The target is a haloacid dehalogenase from Globicatella: MKAFIFDMDGVIIDSEKYYALAIQRVVNDYGHEVDQEYTNQFIGTTNTYTWTRIIADFQIDSTPAELTEKMMAYKEQLDEDDGLIFYPGILDLLKRLKAHGFRLAIASSSGMKEIQQTVDVLNAQDYFDFLVSGEAINLSKPDPGIYLHTAKLLEMEPSQCIVIEDSHNGARAAKAAGMYCIGYIDTHYPAQDLSMVDQKIYHHDELDLDQLIQTVYGE

The starting design is a 66-residue minibinder: QSIEDIKYDLRQELPELWAAIMQRVIELKRKKKKGSGGEQIIYQAQIDVLEAQAARVDEAIEALSQ

This is the structural model for those sequences.
């Protein structure tokens, strides 16, 4: 019995591009301009830190809560108007995994609405056995709880599960759960410390499923 | 706990501390703008202390980025 669990943001969809654009638009609304080099510093940080820093940098007469709301509205508009950005090879990977007999799940920090939207747009409802929101169950990475919960839903032992993650805390969660972890690296963004993962890839097409199965389930 | 896990956690926690301090600074600057002359002096003294603390936290954030 084999299981493969996907992180969503940074693995299935490129969320950071639209967050960066949304930040730029909010800052532009207050008469200032920033580029991606500036917004990169906020990847992996909280919205509170992001907007507190930007308020301080530009002397903006607002609050972090108000600017976060504006940013989220722009992010939603980008998702609707321009469509979600899917990482290349993701649908082909789902097909190959199903063809190799894997049960599939998403385990994401995002809310269930965002997870369902991703699956709907990808037209991938039939591939996933479970969609798990860390927000909905109040379990956050690096706590292994979201991955252990997902394994329980899949009726799998943690050792039967493979995780693909892009973040330091996500990889920590997977390893603490006792799972094989693949680190997915997008070089367009600042590097994450993925030294604990079992395998690193830069493109989903790099996964040799026969070799992966032998490594995780064989001798 | 590995040293790398501790460093990573601090890289997340120190910005939150900085943000907490600076949110208070932002609030005090708004109060100072609306305050009387005596209140402005008091608010500025509080701002000065907090900005010094925020600068120390920023130095720690920068050190962890090395």
């Amino acid at each position: 019995m084999k299981a493969f669990i996907f992180d969503m943001d940074g693995v299935i969809i490129d969320s950071e591009k639209y967050y960066a654009l949304a930040i730029q638009r909010v800052v532009n609304d207050y008469g200032h301009e920033v580029d991606q080099e500036y917004t990169n510093q906020f990847i992996g940080t909280t919205n509170t830190y992001t907007w507190t820093r930007i308020i301080a940098d530009f002397q903006i007469d607002s609050t972090p809560a108000e600017l976060t709301e504006k940013m989220m509205a722009y992010k939603e508009q980008l998702d609707e108007d321009d469509g979600l950005i899917f990482y290349p090879g993701i649908l082909d990977l789902l097909k190959r995994l199903k063809a190799h007999g894997f049960r599939l799940a998403i385990a994401s920090s995002s809310g269930m609405k965002e997870i369902q939207q991703t699956v709907d747009v990808l037209n991938a409802q039939d591939y996933f056995d479970f969609l798990v929101s860390g927000e909905a169950i109040n379990l956050s990475k690096p706590d292994p709880g979201i991955y252990l919960h997902t394994a329980k839903l899949l009726e799998m032992e943690p050792s039967q599960c493979i995780v693909i993650e892009d973040s330091h805390n996500g990889a920590r969660a997977a390893k603490a759960a006792g799972m094989y972890c693949i680190g997915y690296i997008d070089t367009h963004y600042p590097a994450q410390d993925l030294s604990m993962v079992d395998q690193k890839i830069y493109h989903h097409d790099e996964l040799d499923l026969d070799q992966l199965i032998q490594t995780v389930y064989g001798e | 706990q590995s040293i790398e896990d501790i460093k990573y956690d601090l890289r997340q926690e120190l910005p939150e501390l900085w943000a907490a301090i600076m949110q208070r600074v932002i609030e005090l600057k708004r109060k100072k703008k609306k305050g009387s002359g005596g209140e402005q002096i008091i608010y500025q003294a509080q701002i000065d202390v907090l900005e010094a603390q925020a600068a120390r936290v920023d130095e720690a954030i920068e050190a962890l980025s090395q």

The site centers on a target helix bearing Y49, T52, R53 and I55. To one side is a loop with D61 and P64; to the other are H168, N169 and R172. The binder meets this surface mainly with its first helix, while its second contributes D58. All structures and binding effects described here are computed, not measured.

The first variant is W18E+Q23N. Binder W18 lies against target Y49, T52 and R53, and binder Q23 against target P64. Predicted affinity decreases, and the binder cannot be placed reliably. Trading a broad indole for a short, charged side chain probably removes central packing, though Q23N may contribute.

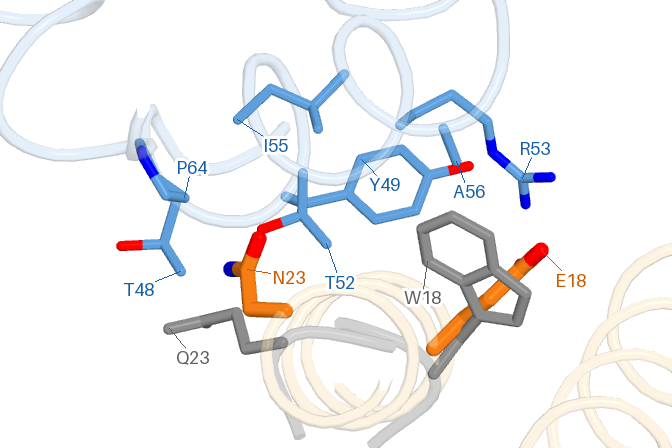
W18E+Q23N laid onto the earlier pose, with old side chains gray, new ones orange and target residues, including Y49, T52 and P64, blue. Here and below, any dashes link polar atoms that lie close in one sampled model; the text counts only contacts that most of the models share.

D5W+I26V alters a salt bridge to target R172 and a hydrophobic contact with target I55, respectively. It ranks lower than the start, with no dependable binding geometry. Tryptophan cannot supply the negative charge, and valine has less reach than isoleucine; either could matter.

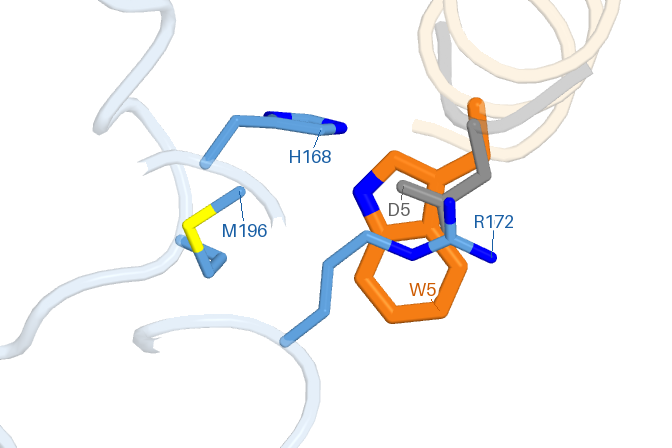
D5W beside target H168, R172 and M196.

W18F+A19V changes two neighbors that both rest on target Y49 and T52. This is a poorer predicted binder than the start, and its placement is uncertain. The smaller ring may cover less surface, or the branched valine may crowd the target helix.

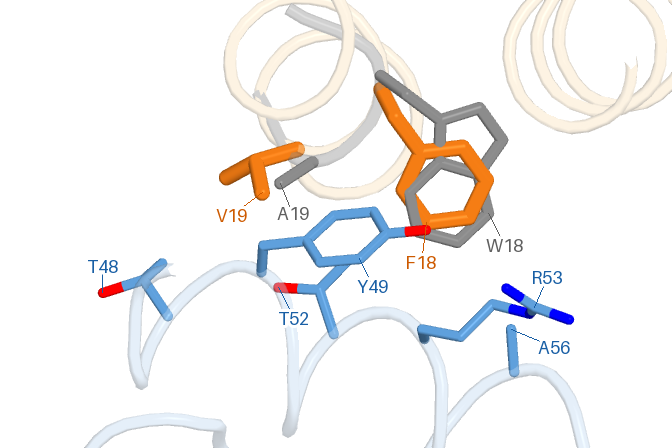
W18F+A19V with target Y49, T52 and R53.

A19F+M22I replaces the same alanine and a methionine that grazes target T52 and A56. It scores below the start. The new contacts are unresolved, but two losses involving larger residues at position 19 suggest limited room there.

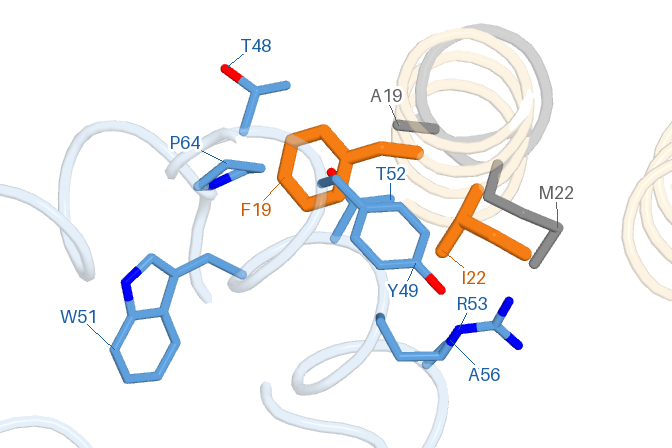
A19F+M22I laid onto the earlier pose, near target Y49, T52 and A56.

In D5E+Q23L, the original residues pair with target R172 and touch target P64, respectively. Predicted affinity increases, making this the best design so far. Binder E5 holds no steady contact, whereas L23 reaches both target T52 and P64, and binder E4 no longer sits close to the like charge of target D193. Leucine plausibly suits the threonine methyl group and proline ring, although reduced repulsion could also help.

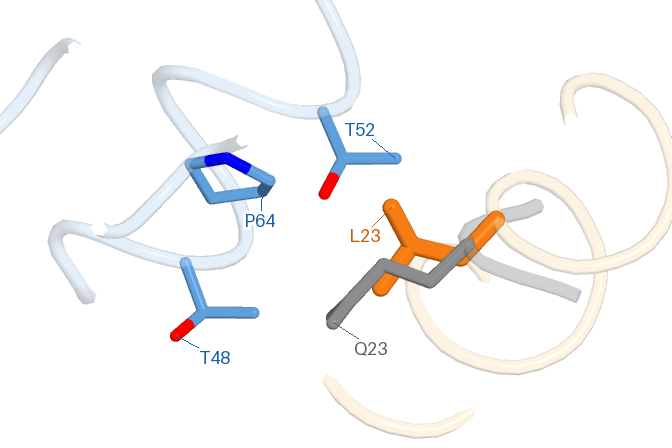
Q23L with target T48, T52 and P64.

On this new background, R24E+I26L changes an arginine with no steady target partner and the isoleucine against target I55. The ranking is about the same, so neither mutation is kept. Binder E24 stays off the target and L26 preserves the I55 contact, suggesting that a similar hydrophobe serves equally well. The salt bridge from binder R30 to target D61 disappears without evident cost.

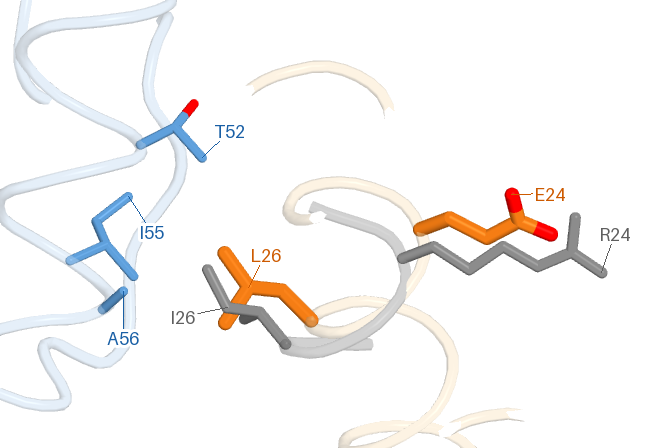
R24E+I26L with target T52, I55 and A56.

D9S+I26E replaces an aspartate that here only brushes target R172, along with the partner of target I55. The variant ranks far lower and has no trustworthy pose. A carboxylate against a hydrophobic side chain is a likely penalty, as is removing an acid near arginine.

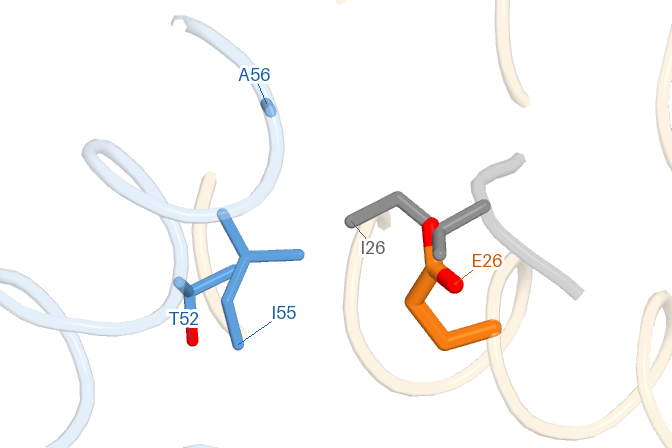
I26E near target T52, I55 and A56.

W18Y+I26W puts different aromatics at the central contact with target Y49, T52 and R53 and at the contact with target I55. Predicted affinity decreases sharply. With no reliable complex to inspect, we can only infer that tyrosine covers too little at position 18 or that tryptophan is too bulky at 26.

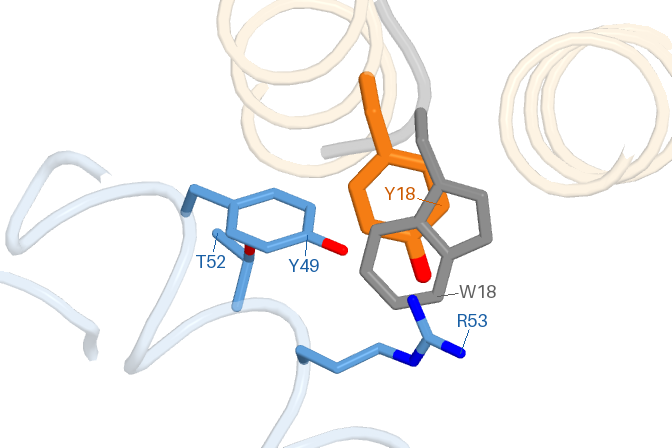
W18Y with target Y49, T52 and R53.

Y8R+I26V changes the tyrosine lying on target H168 and shortens the side chain facing target I55. It scores far below the best design so far, and its docking is uncertain. Arginine gives up an aromatic contact and may be repelled by target R172, but I26V, present in an earlier loss, is also suspect.

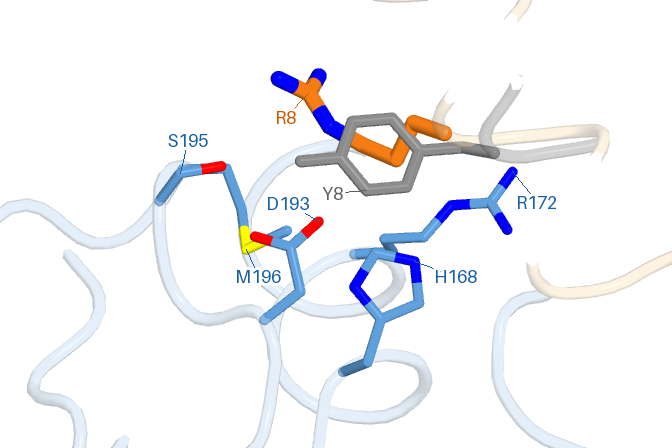
Y8R among target H168, R172 and D193.

P15Y+W18E mutates two residues that share target Y49, the tryptophan also covering T52 and R53. The result is a poorer predicted binder. Binder Y15 touches target T45 and Y49, but E18 retains only Y49, and binder E16 loses its hydrogen bond and packing with target T46. Binder E5 gains target R172, while binder E4 again nears target D193. The lost central contacts probably outweigh the additions.

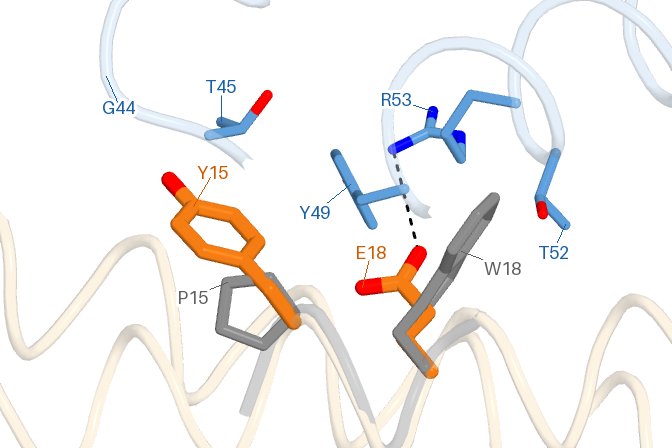
P15Y+W18E with target T45, Y49, T52 and R53.

P15R+L23Q replaces the proline on target Y49 and reverts the leucine on target T52 and P64. Predicted affinity increases greatly, and the best design so far now carries D5E+P15R. Binder R15 spans target T45 and Y49, while Q23 keeps only P64. Elsewhere, binder E5 settles against target R172, and binder R30 loses its hydrogen bond to the backbone of target S62. Arginine's reach, or removal of a helix-straining proline, may explain the gain, though neither mutation is tested alone.

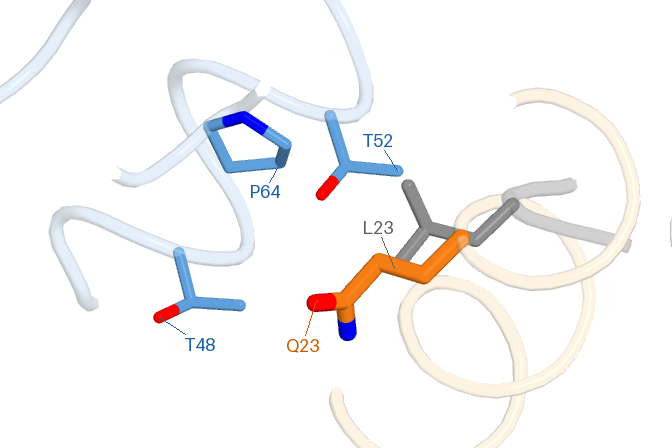
L23Q beside target T48, T52 and P64.

R15I+Q23I puts isoleucine in place of the arginine on target T45 and Y49 and the glutamine on target P64. This variant ranks lower. Binder I15 keeps only Y49, I23 merely skims target T48, T52 and P64, and binder A19 loses T52, although binder R30 regains its hydrogen bond. Branching close to the backbone may fit these positions poorly.

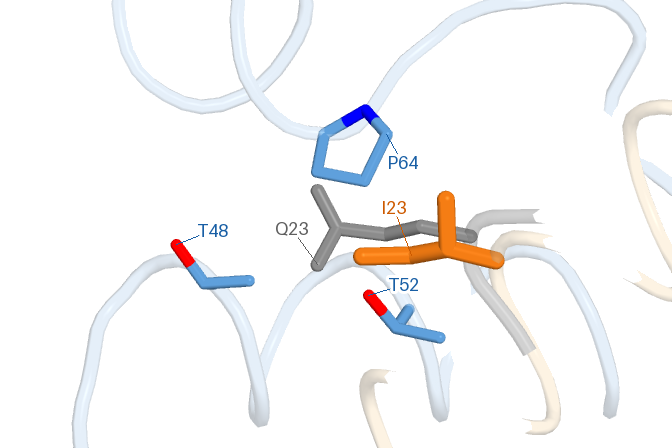
Q23I with target T48, T52 and P64.

Q53I+E59Q changes two residues of the binder's second helix that lack steady target contacts. Predicted affinity is essentially unchanged, and the pair is not kept. The replacements also stay clear of the target, which probably explains the indifference.

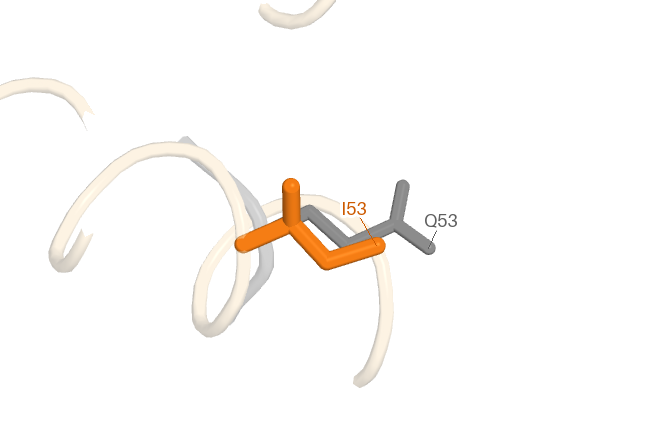
Q53I, with no target residue close enough to draw.

R30Y+D58P replaces the salt-bridge partners of target D61 and R53, respectively. It is a far poorer predicted binder. Neither new residue engages the target, and binder R15 loses target T45. Because other variants lose the D61 bridge harmlessly, the likelier cause is D58P, which removes a charge pair and may distort the second helix.

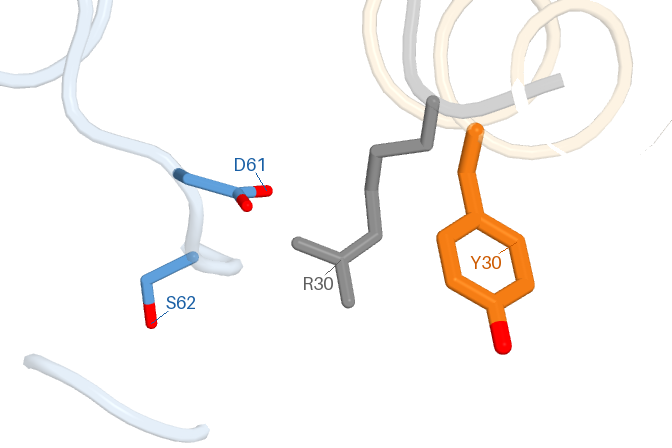
R30Y near target D61 and S62.

R15M+I26L revisits the contacts with target T45 and Y49 and with target I55. It scores about level with the best design so far and is not carried forward. Both replacements preserve those contacts, though binder R30 loses its bridge to target D61. Position 15 therefore seems to need a long, flexible side chain more than a positive charge.

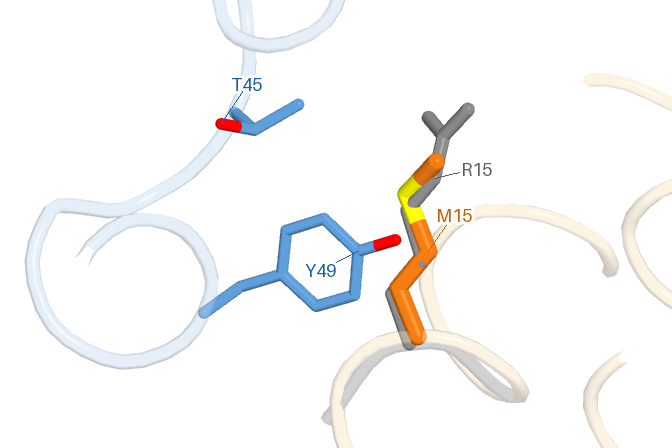
R15M with target T45 and Y49.

R30H+K33R alters two binder residues that both form salt bridges with target D61. The ranking hardly moves, and the design stays as it was. Binder H30 has no lasting contact and R33 only grazes D61, so these peripheral charge pairs appear dispensable, perhaps because water competes for them.

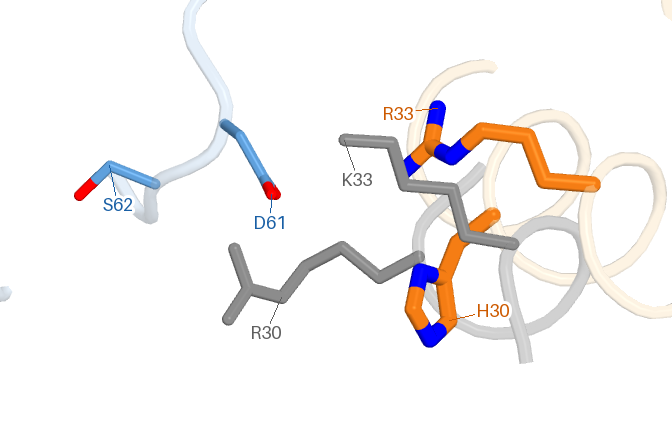
R30H+K33R beside target D61 and S62.

E4D+D9L shortens an acid in slight contact with target D193 and replaces one bridged to target R172. Predicted affinity decreases steeply. Binder D4 loses touch with the target, and L9 only brushes target H168 and R172. Binder E5, Y8 and Q23 also lose their packing against target R172, N169 and P64, respectively. The D9 salt bridge may thus help position the whole helix.

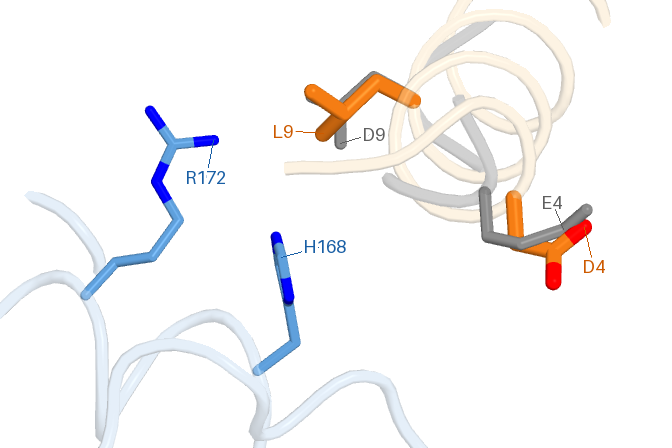
E4D+D9L near target H168 and R172, with the old binder laid onto the new pose.

Q1M+Q23L changes the terminal glutamine, which lightly touches target R172, and the glutamine on target P64. The variant ranks higher, and both mutations are kept. Binder M1 remains marginal, while L23 again contacts both target T52 and P64. Q23L has now accompanied two gains, suggesting useful nonpolar packing; its earlier reversal may have been masked by P15R.

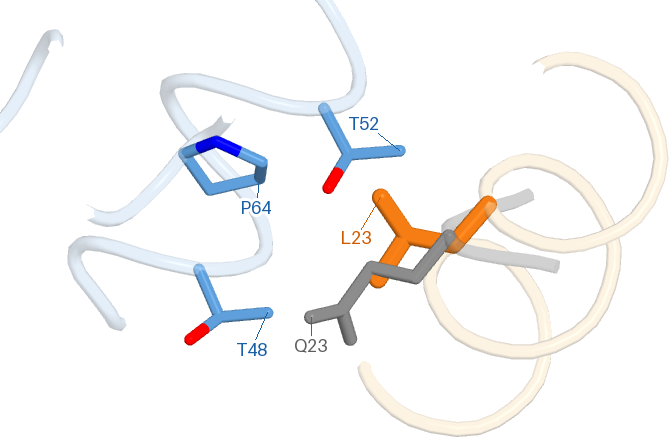
Q23L among target T48, T52 and P64.

The best design overall carries Q1M+D5E+P15R+Q23L, ranks far above the start and has a confidently predicted interface: MSIEEIKYDLRQELRELWAAIMLRVIELKRKKKKGSGGEQIIYQAQIDVLEAQAARVDEAIEALSQ

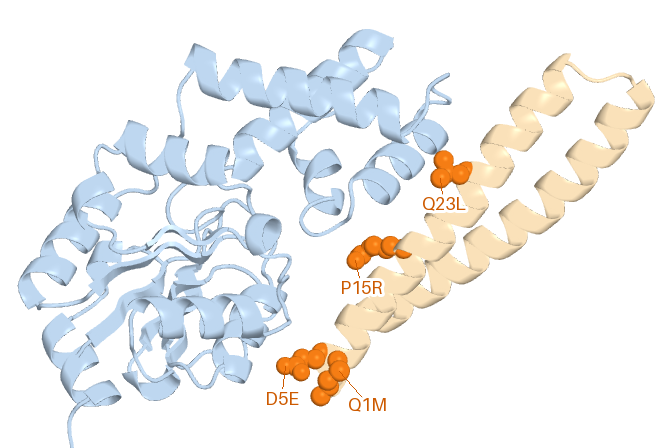
The final complex, with the target pale blue, the binder pale orange and side chains that differ from the start as orange spheres.

For this target, the predictions favor a binder helix with tryptophan at position 18 covering target Y49, T52 and R53, and a small alanine at 19. They favor a long, flexible arginine or methionine at 15 for target T45 and Y49, leucine at 23 for target T52 and P64, and isoleucine or leucine at 26 for target I55. Around this core, the preferred design keeps binder Y8 against target H168 and N169, binder E16 hydrogen-bonded to target T46, acids at 5 and 9 facing target R172, and binder D58 paired with target R53. Salt bridges to target D61 appear optional.

Since every variant combines mutations, the cautions are inferences too. The predictions disfavor replacing binder W18 or Y8, enlarging position 19, using isoleucine at 15 and 23, placing a charged, smaller or much bulkier residue at 26, removing the acids that face the target's arginines, and putting proline in the contacting helices.